# A nanobody against a Muribaculaceae DUF3244 protein

A tyrosine just past the end of a strand stands out on this target, a DUF3244 domain-containing protein from Muribaculaceae: all three CDR loops of the starting nanobody touch it.

Target sequence: MKHFLCAIMMIFSLALFAKEKPINVEQSKEQQTIVDRSLGYSPYVTIDDNDVLRVYGEYSDNVTVVVFKNNNMVWSGYPSSTNNQCQEFTVTGLTKGINYTLYLNIDETTYIGNFVK

Starting nanobody: DVQLVESGGGLVQPGGSLRLSCAASGRTFDSFSLGWFRQAPGKEREFIGAINQRNGFTYYALSEYGRFTISRDNSKNTLYLQMNSLRPEDTAVYYCAAIRPNSPPASYKAHYWGQGTLVTVSS

Numbering runs sequentially along each chain, with no antibody scheme, and the tyrosine is target Y78. Every structure and binding outcome here is computed, not measured. Each variant is built from and compared with the incumbent, the best design so far.

## Target Y78 and the neighbouring strands

What does P101F, in the binder's CDR3, do to affinity? Predicted affinity falls sharply. The original proline rests against target Y78, whereas the phenylalanine variant has no reliable pose. The larger, rigid ring may be hard to fit here.

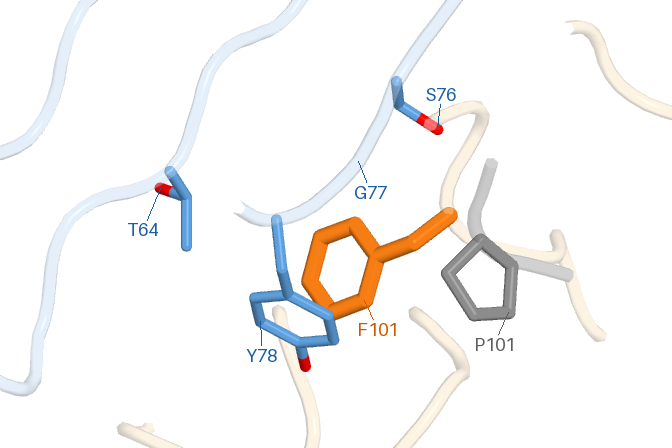
P101F on the earlier pose near target T64, S76, G77 and Y78, with the old side chain gray, the new one orange and target residues blue. Throughout, dashed lines are the polar contacts of just the one model drawn; the discussion ignores those that don't recur across predictions.

Does P101Q make a better or a worse binder? A far better one, by prediction, and it becomes the incumbent. Glutamine keeps the contact with target Y78, extends along G77 and S76, and hydrogen-bonds to S76. Its flexible, polar side chain plausibly suits this exposed stretch. Hydrogen bonds also appear from the binder's D30 backbone to target Y78 and from binder N55 to target T64.

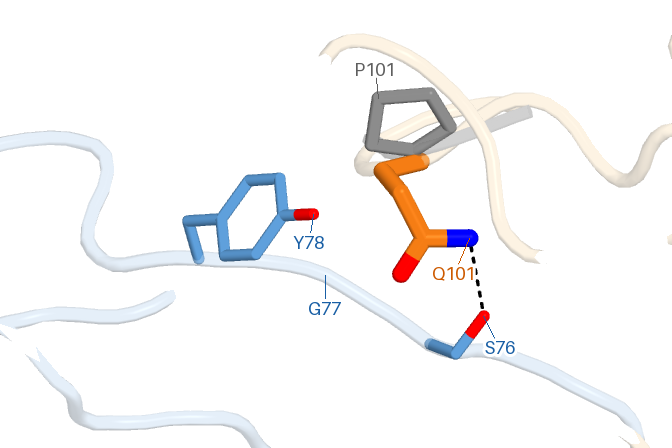
P101Q beside target S76, G77 and Y78.

Does F57S/N102I hurt binding? Yes, predicted binding suffers badly, and no dependable pose emerges. In the incumbent, F57 of CDR2 lies on target T64, N105 and T110, while N102 of CDR3 pairs backbones with target S76 and hydrogen-bonds to the Y78 backbone. The variant gives up both an aromatic ring and an amide, so either loss could be responsible.

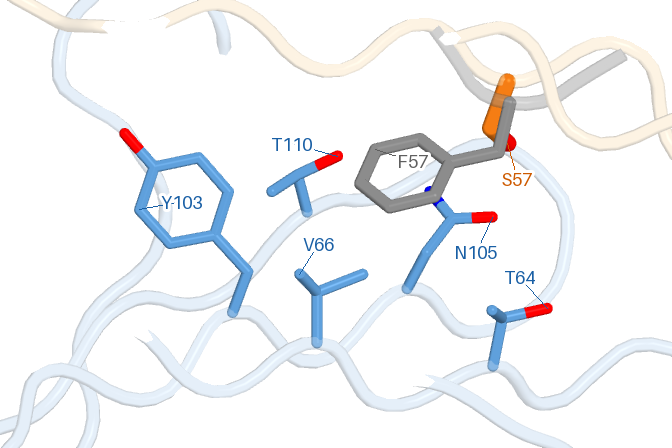
F57S on the earlier pose, with target T64, V66, Y103, N105 and T110.

Does the N102G variant lose or gain affinity? It is predicted to lose a great deal, and it cannot be placed with confidence. Glycine has no side chain to reach the backbone of target Y78, and its flexibility may loosen the binder's pairing with target S76.

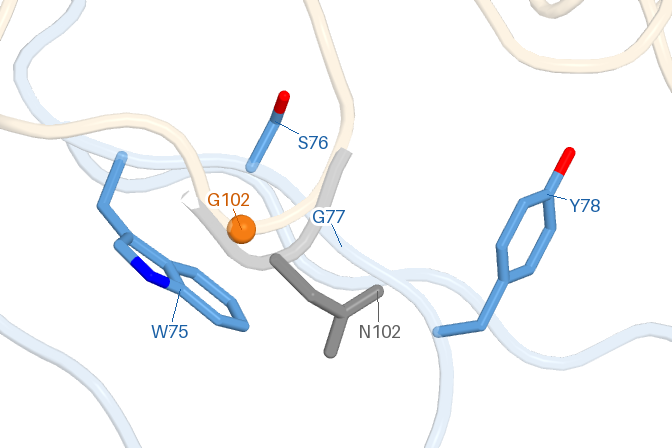
N102G beside target W75, S76, G77 and Y78.

How does R54E, in CDR2, affect affinity? Computed affinity drops steeply. Binder R54 leans on target Y78, and with glutamate the complex has no trustworthy pose. Arginine's flat, positive group generally suits an aromatic face, so a shorter, negative side chain is probably a poor substitute.

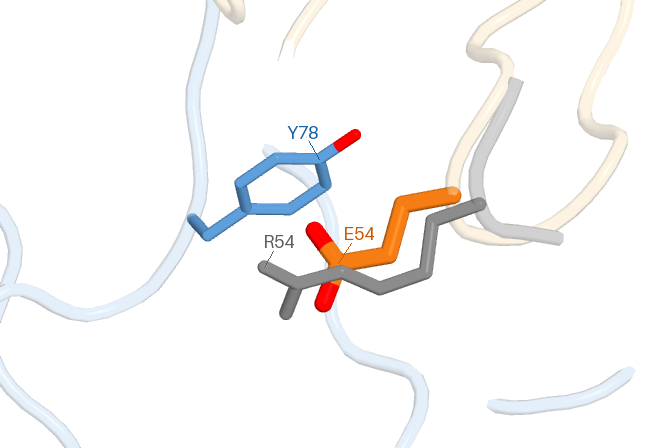
R54E on the earlier pose, beside target Y78.

## The sheet face and the strand at target V74

Is the binder better or worse with F57W/P104S? It is predicted to be better, and both replacements are carried forward. Tryptophan keeps contact with target T64 and N105, reaches V66 and Y103, and hydrogen-bonds to T110, as its broad ring and NH group allow. In CDR3, where proline only grazed target T92, serine packs against it and bonds to the target's V74 backbone.

Some framework contacts go, including those of binder L62 with target F68 and T101. Both new side chains add interactions, so neither can take sole credit.

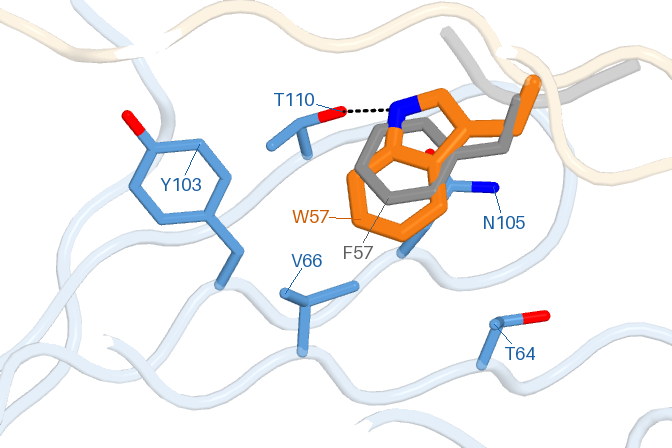
F57W among target T64, V66, Y103, N105 and T110.

Does P105A/Y108A, in CDR3, harm binding? No, it helps in the prediction, and the incumbent now carries both. Binder P105 only brushed target V74, but alanine packs against it and forms a backbone-to-backbone hydrogen bond. Proline lacks a backbone NH, which may explain the difference. Binder S104 trades its bond to target V74 for a backbone bond to T92.

Meanwhile, Y108A gives up packing against target K69 and V74. Whether that removal helps or is merely tolerated remains open.

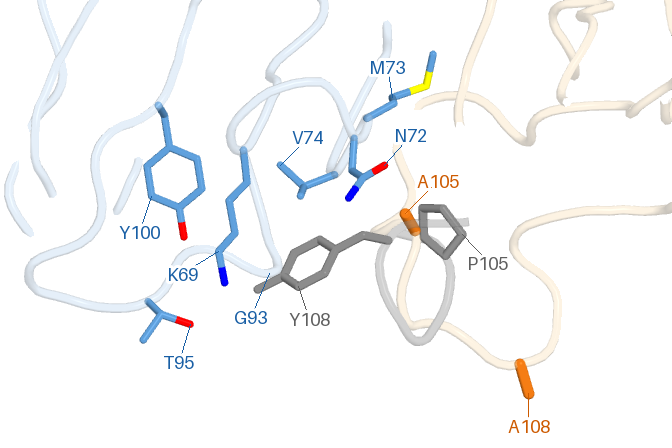
P105A/Y108A with nearby target residues, including K69, M73 and V74.

## Where CDR2 and CDR3 meet the target

Is affinity lost or gained with W57L/N102M? Much of the predicted affinity is lost, along with any reliable pose. Leucine cannot reproduce the tryptophan's hydrogen bond to target T110, nor methionine the asparagine's bond to the target's Y78 backbone. Their separate costs are unknown.

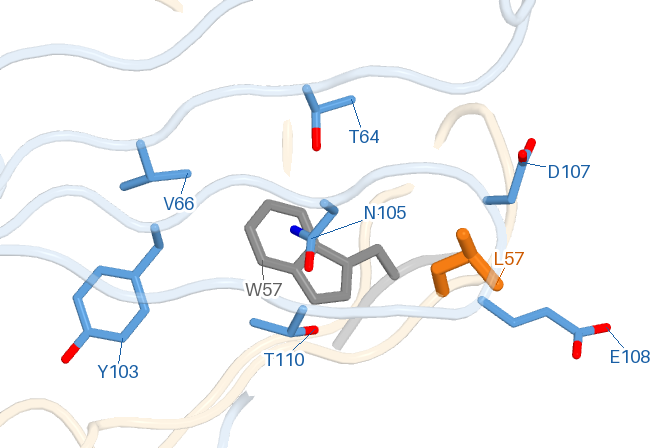
W57L near target T64, V66, Y103, N105 and T110.

What is the effect of W57Y/Q101L on affinity? Modelled affinity decreases greatly, and the nanobody shifts. Tyrosine leaves the tryptophan's patch for target E108. Leucine still touches target S76 and Y78, but its nonpolar side chain cannot hydrogen-bond to S76. Binder D30 and N52 also lose their bonds to target Y78.

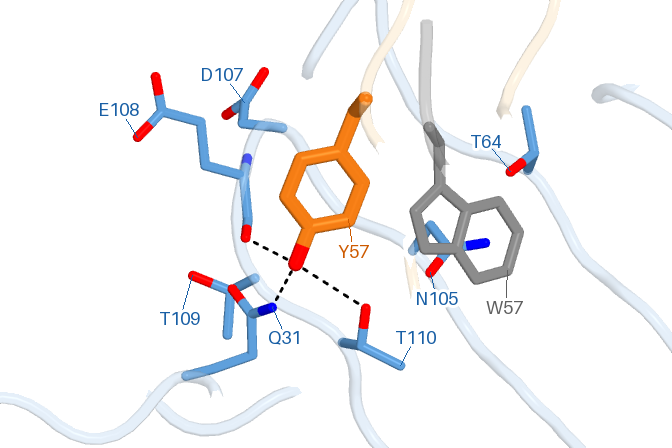
W57Y near target T64, N105, E108 and T110.

Does Y59M/R100Q yield a better or a worse binder? A much worse one is predicted. Y59 of CDR2 spans target V66, F68, M73 and Y103; methionine keeps V66 and Y103 and reaches N105, but lets go of F68 and M73 as the pose moves. Position 100 of CDR3 only skims target S76 either way. Losing the ring over a hydrophobic patch seems the likelier cause, though it is not tested alone.

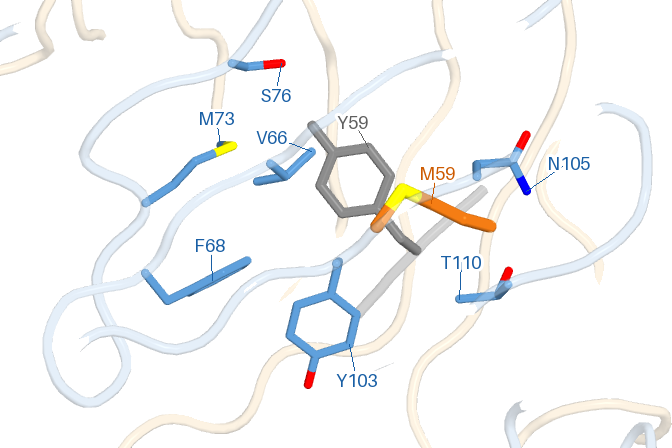
Y59M among target V66, F68, M73, Y103 and N105.

Does W57Y by itself hurt binding? Yes, the predicted damage is severe. Tyrosine touches target N62 instead of the sheet patch, and binder Y59 and Y60 lose contacts with target Y103. Since phenylalanine occupied that patch in earlier designs, smaller size is not the whole explanation; the added hydroxyl may fit poorly.

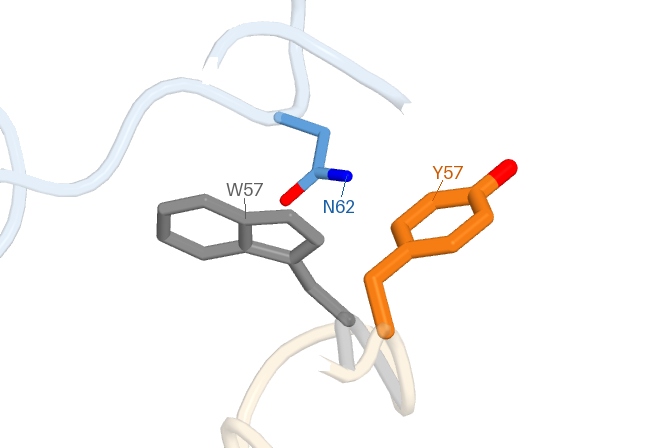
W57Y beside target N62, with the old binder laid onto the new pose.

Does Q101H lose or gain affinity against the incumbent? It loses predicted affinity. Like glutamine, histidine hydrogen-bonds to target S76 and lies along S76, G77 and Y78, so the contacts do not explain the decline.

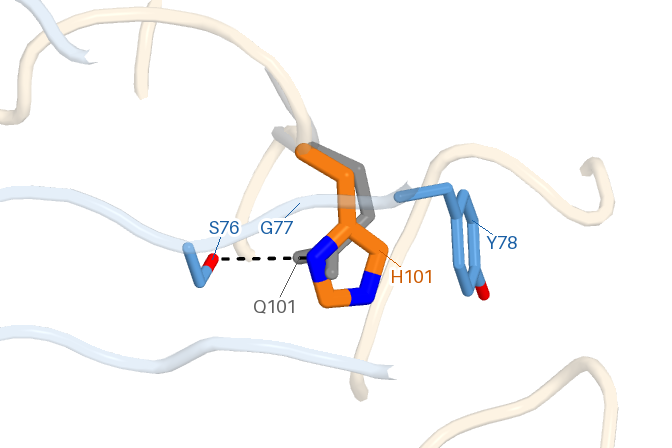
Q101H beside target S76, G77 and Y78.

How does affinity respond to Q101Y/N102Y? It is expected to fall a long way, and no credible pose is found. The incumbent's neighbouring amides bond to target S76 and the Y78 backbone. Bulky rings in their place may keep CDR3 from approaching that closely.

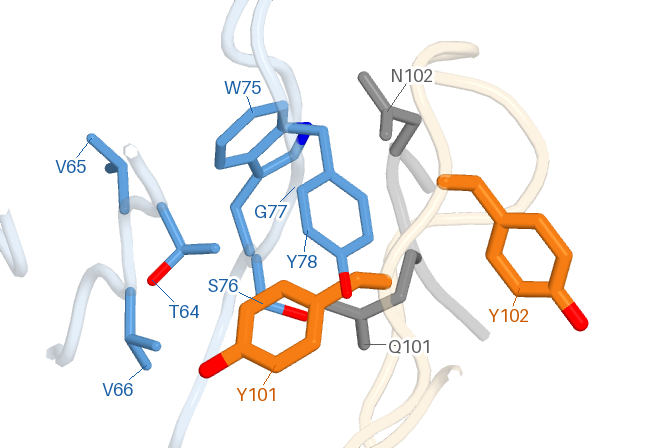
Q101Y/N102Y near target T64 to V66 and W75 to Y78.

Does W57Y/N102G leave the binder better or worse? Far worse, as modelled. The pose shifts, with tyrosine lying against target N62, D107 and E108, away from the tryptophan's patch. Glycine retains the backbone pairing with target S76 but loses the packing against W75 and G77 and the bond to Y78. Each replacement has also been harmful alone.

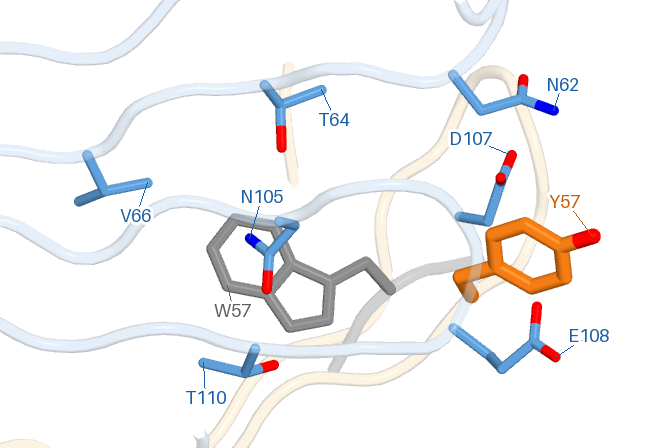
W57Y near target N62, T64, D107, E108 and T110.

Does W57F/N102G weaken binding? Yes, computed binding is much weaker. Phenylalanine stays on target T64, N105 and T110, but without the reach to V66 and Y103 or the hydrogen bond to T110. Glycine again keeps only its backbone bond to target S76. Both positions lose contacts, so the variant does not isolate the tryptophan's worth.

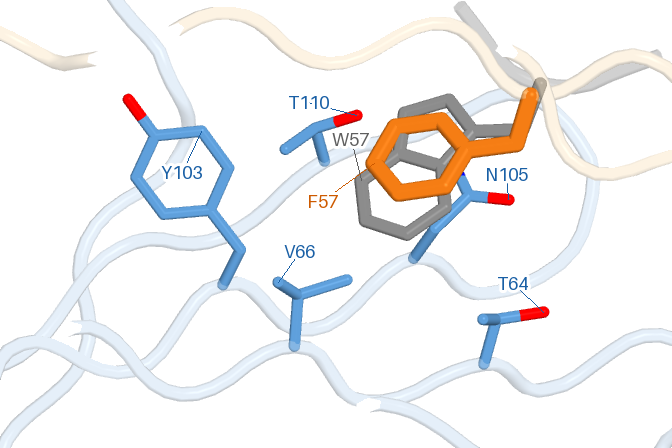
W57F among target T64, V66, Y103, N105 and T110.

## Target M73 and the surrounding sheet

Does I99L, in CDR3, lose or gain affinity? A loss is predicted. Both isomers rest on target M73, but with leucine, binder Y59 no longer touches that methionine. Isoleucine's branching may help organize this hydrophobic cluster.

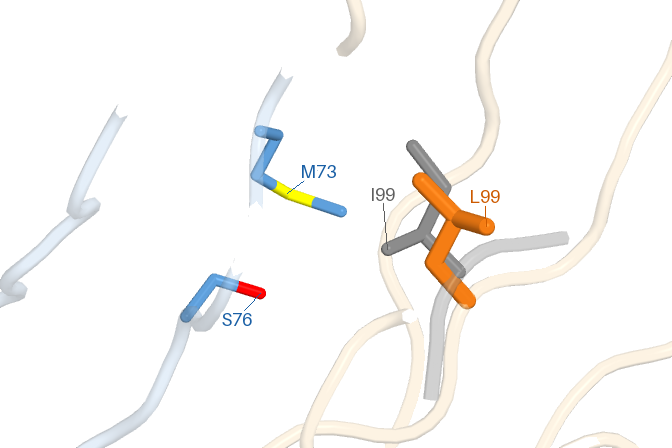
I99L beside target M73 and S76.

What happens to affinity with W57M/N102M? Predicted affinity plunges, and the pose becomes uncertain. Methionine offers neither the flat ring that covers the target's sheet nor the amide that meets its Y78 backbone, so both replacements may contribute.

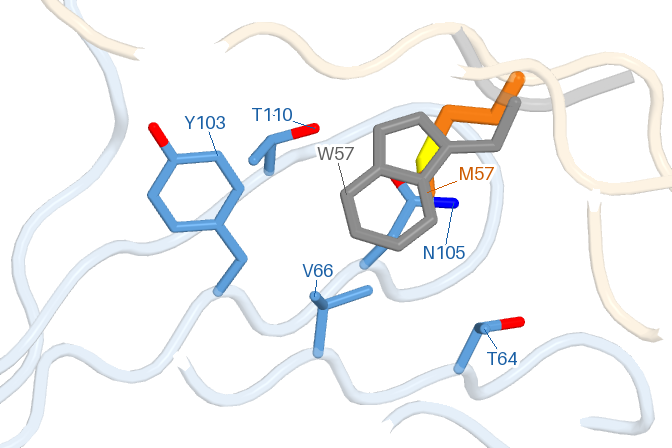
W57M on the earlier pose, with target T64, V66, Y103, N105 and T110.

Does N102I alone give a better or a worse binder? The prediction is a far worse binder, with no settled pose. Isoleucine is near asparagine in size, but its side chain cannot bond to the backbone of target Y78, and its branch may crowd G77. Together with N102G, this points to a need for the amide itself.

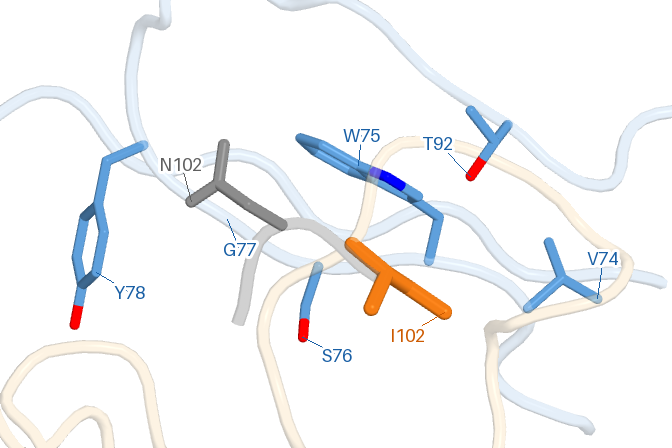
N102I on the earlier pose, with target V74 to Y78 and T92.

Does the W57Y/K109G variant lose or gain affinity? It loses heavily in the prediction. Tyrosine leaves the tryptophan's patch for target N62 and D107, the pose shifts, and binder N55 loses its bond to target T64. Position 109 of CDR3 makes no lasting target contact as either residue, and W57Y alone already produces a large loss.

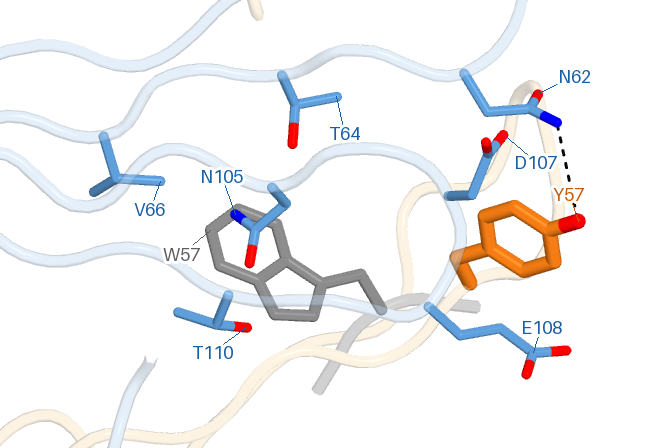
W57Y near target N62, T64, N105, D107 and T110.

## The whole interface

The best design overall is F57W/P101Q/P104S/P105A/Y108A, which is predicted to bind far better than the starting nanobody.

Final sequence: DVQLVESGGGLVQPGGSLRLSCAASGRTFDSFSLGWFRQAPGKEREFIGAINQRNGWTYYALSEYGRFTISRDNSKNTLYLQMNSLRPEDTAVYYCAAIRQNSSAASAKAHYWGQGTLVTVSS

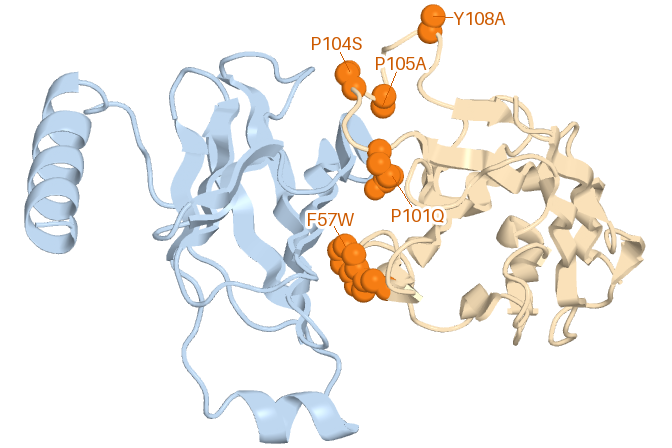
The final complex, with the target pale blue, the binder pale orange and side chains that differ from the start as orange spheres.

Along target V74 to Y78, the predictions favor a CDR3 that supplies hydrogen bonds. That means glutamine at binder position 101 for target S76, the only improvement traced to a single replacement, and asparagine at 102 for the target's Y78 backbone. Small residues at binder 104 and 105 meet target T92 and V74, although each was tested only with a companion replacement.

Across the sheet face, they favor broad aromatic side chains: tryptophan at binder 57, bonding to target T110, and probably tyrosine at 59 over the hydrophobic patch. They also favor keeping binder I99 against target M73 and binder R54 against target Y78.

The binder changes to avoid, on this computed evidence, are tyrosine at 57, glutamate at 54, leucine at 99, phenylalanine or histidine at 101, and removal of the amide at 102.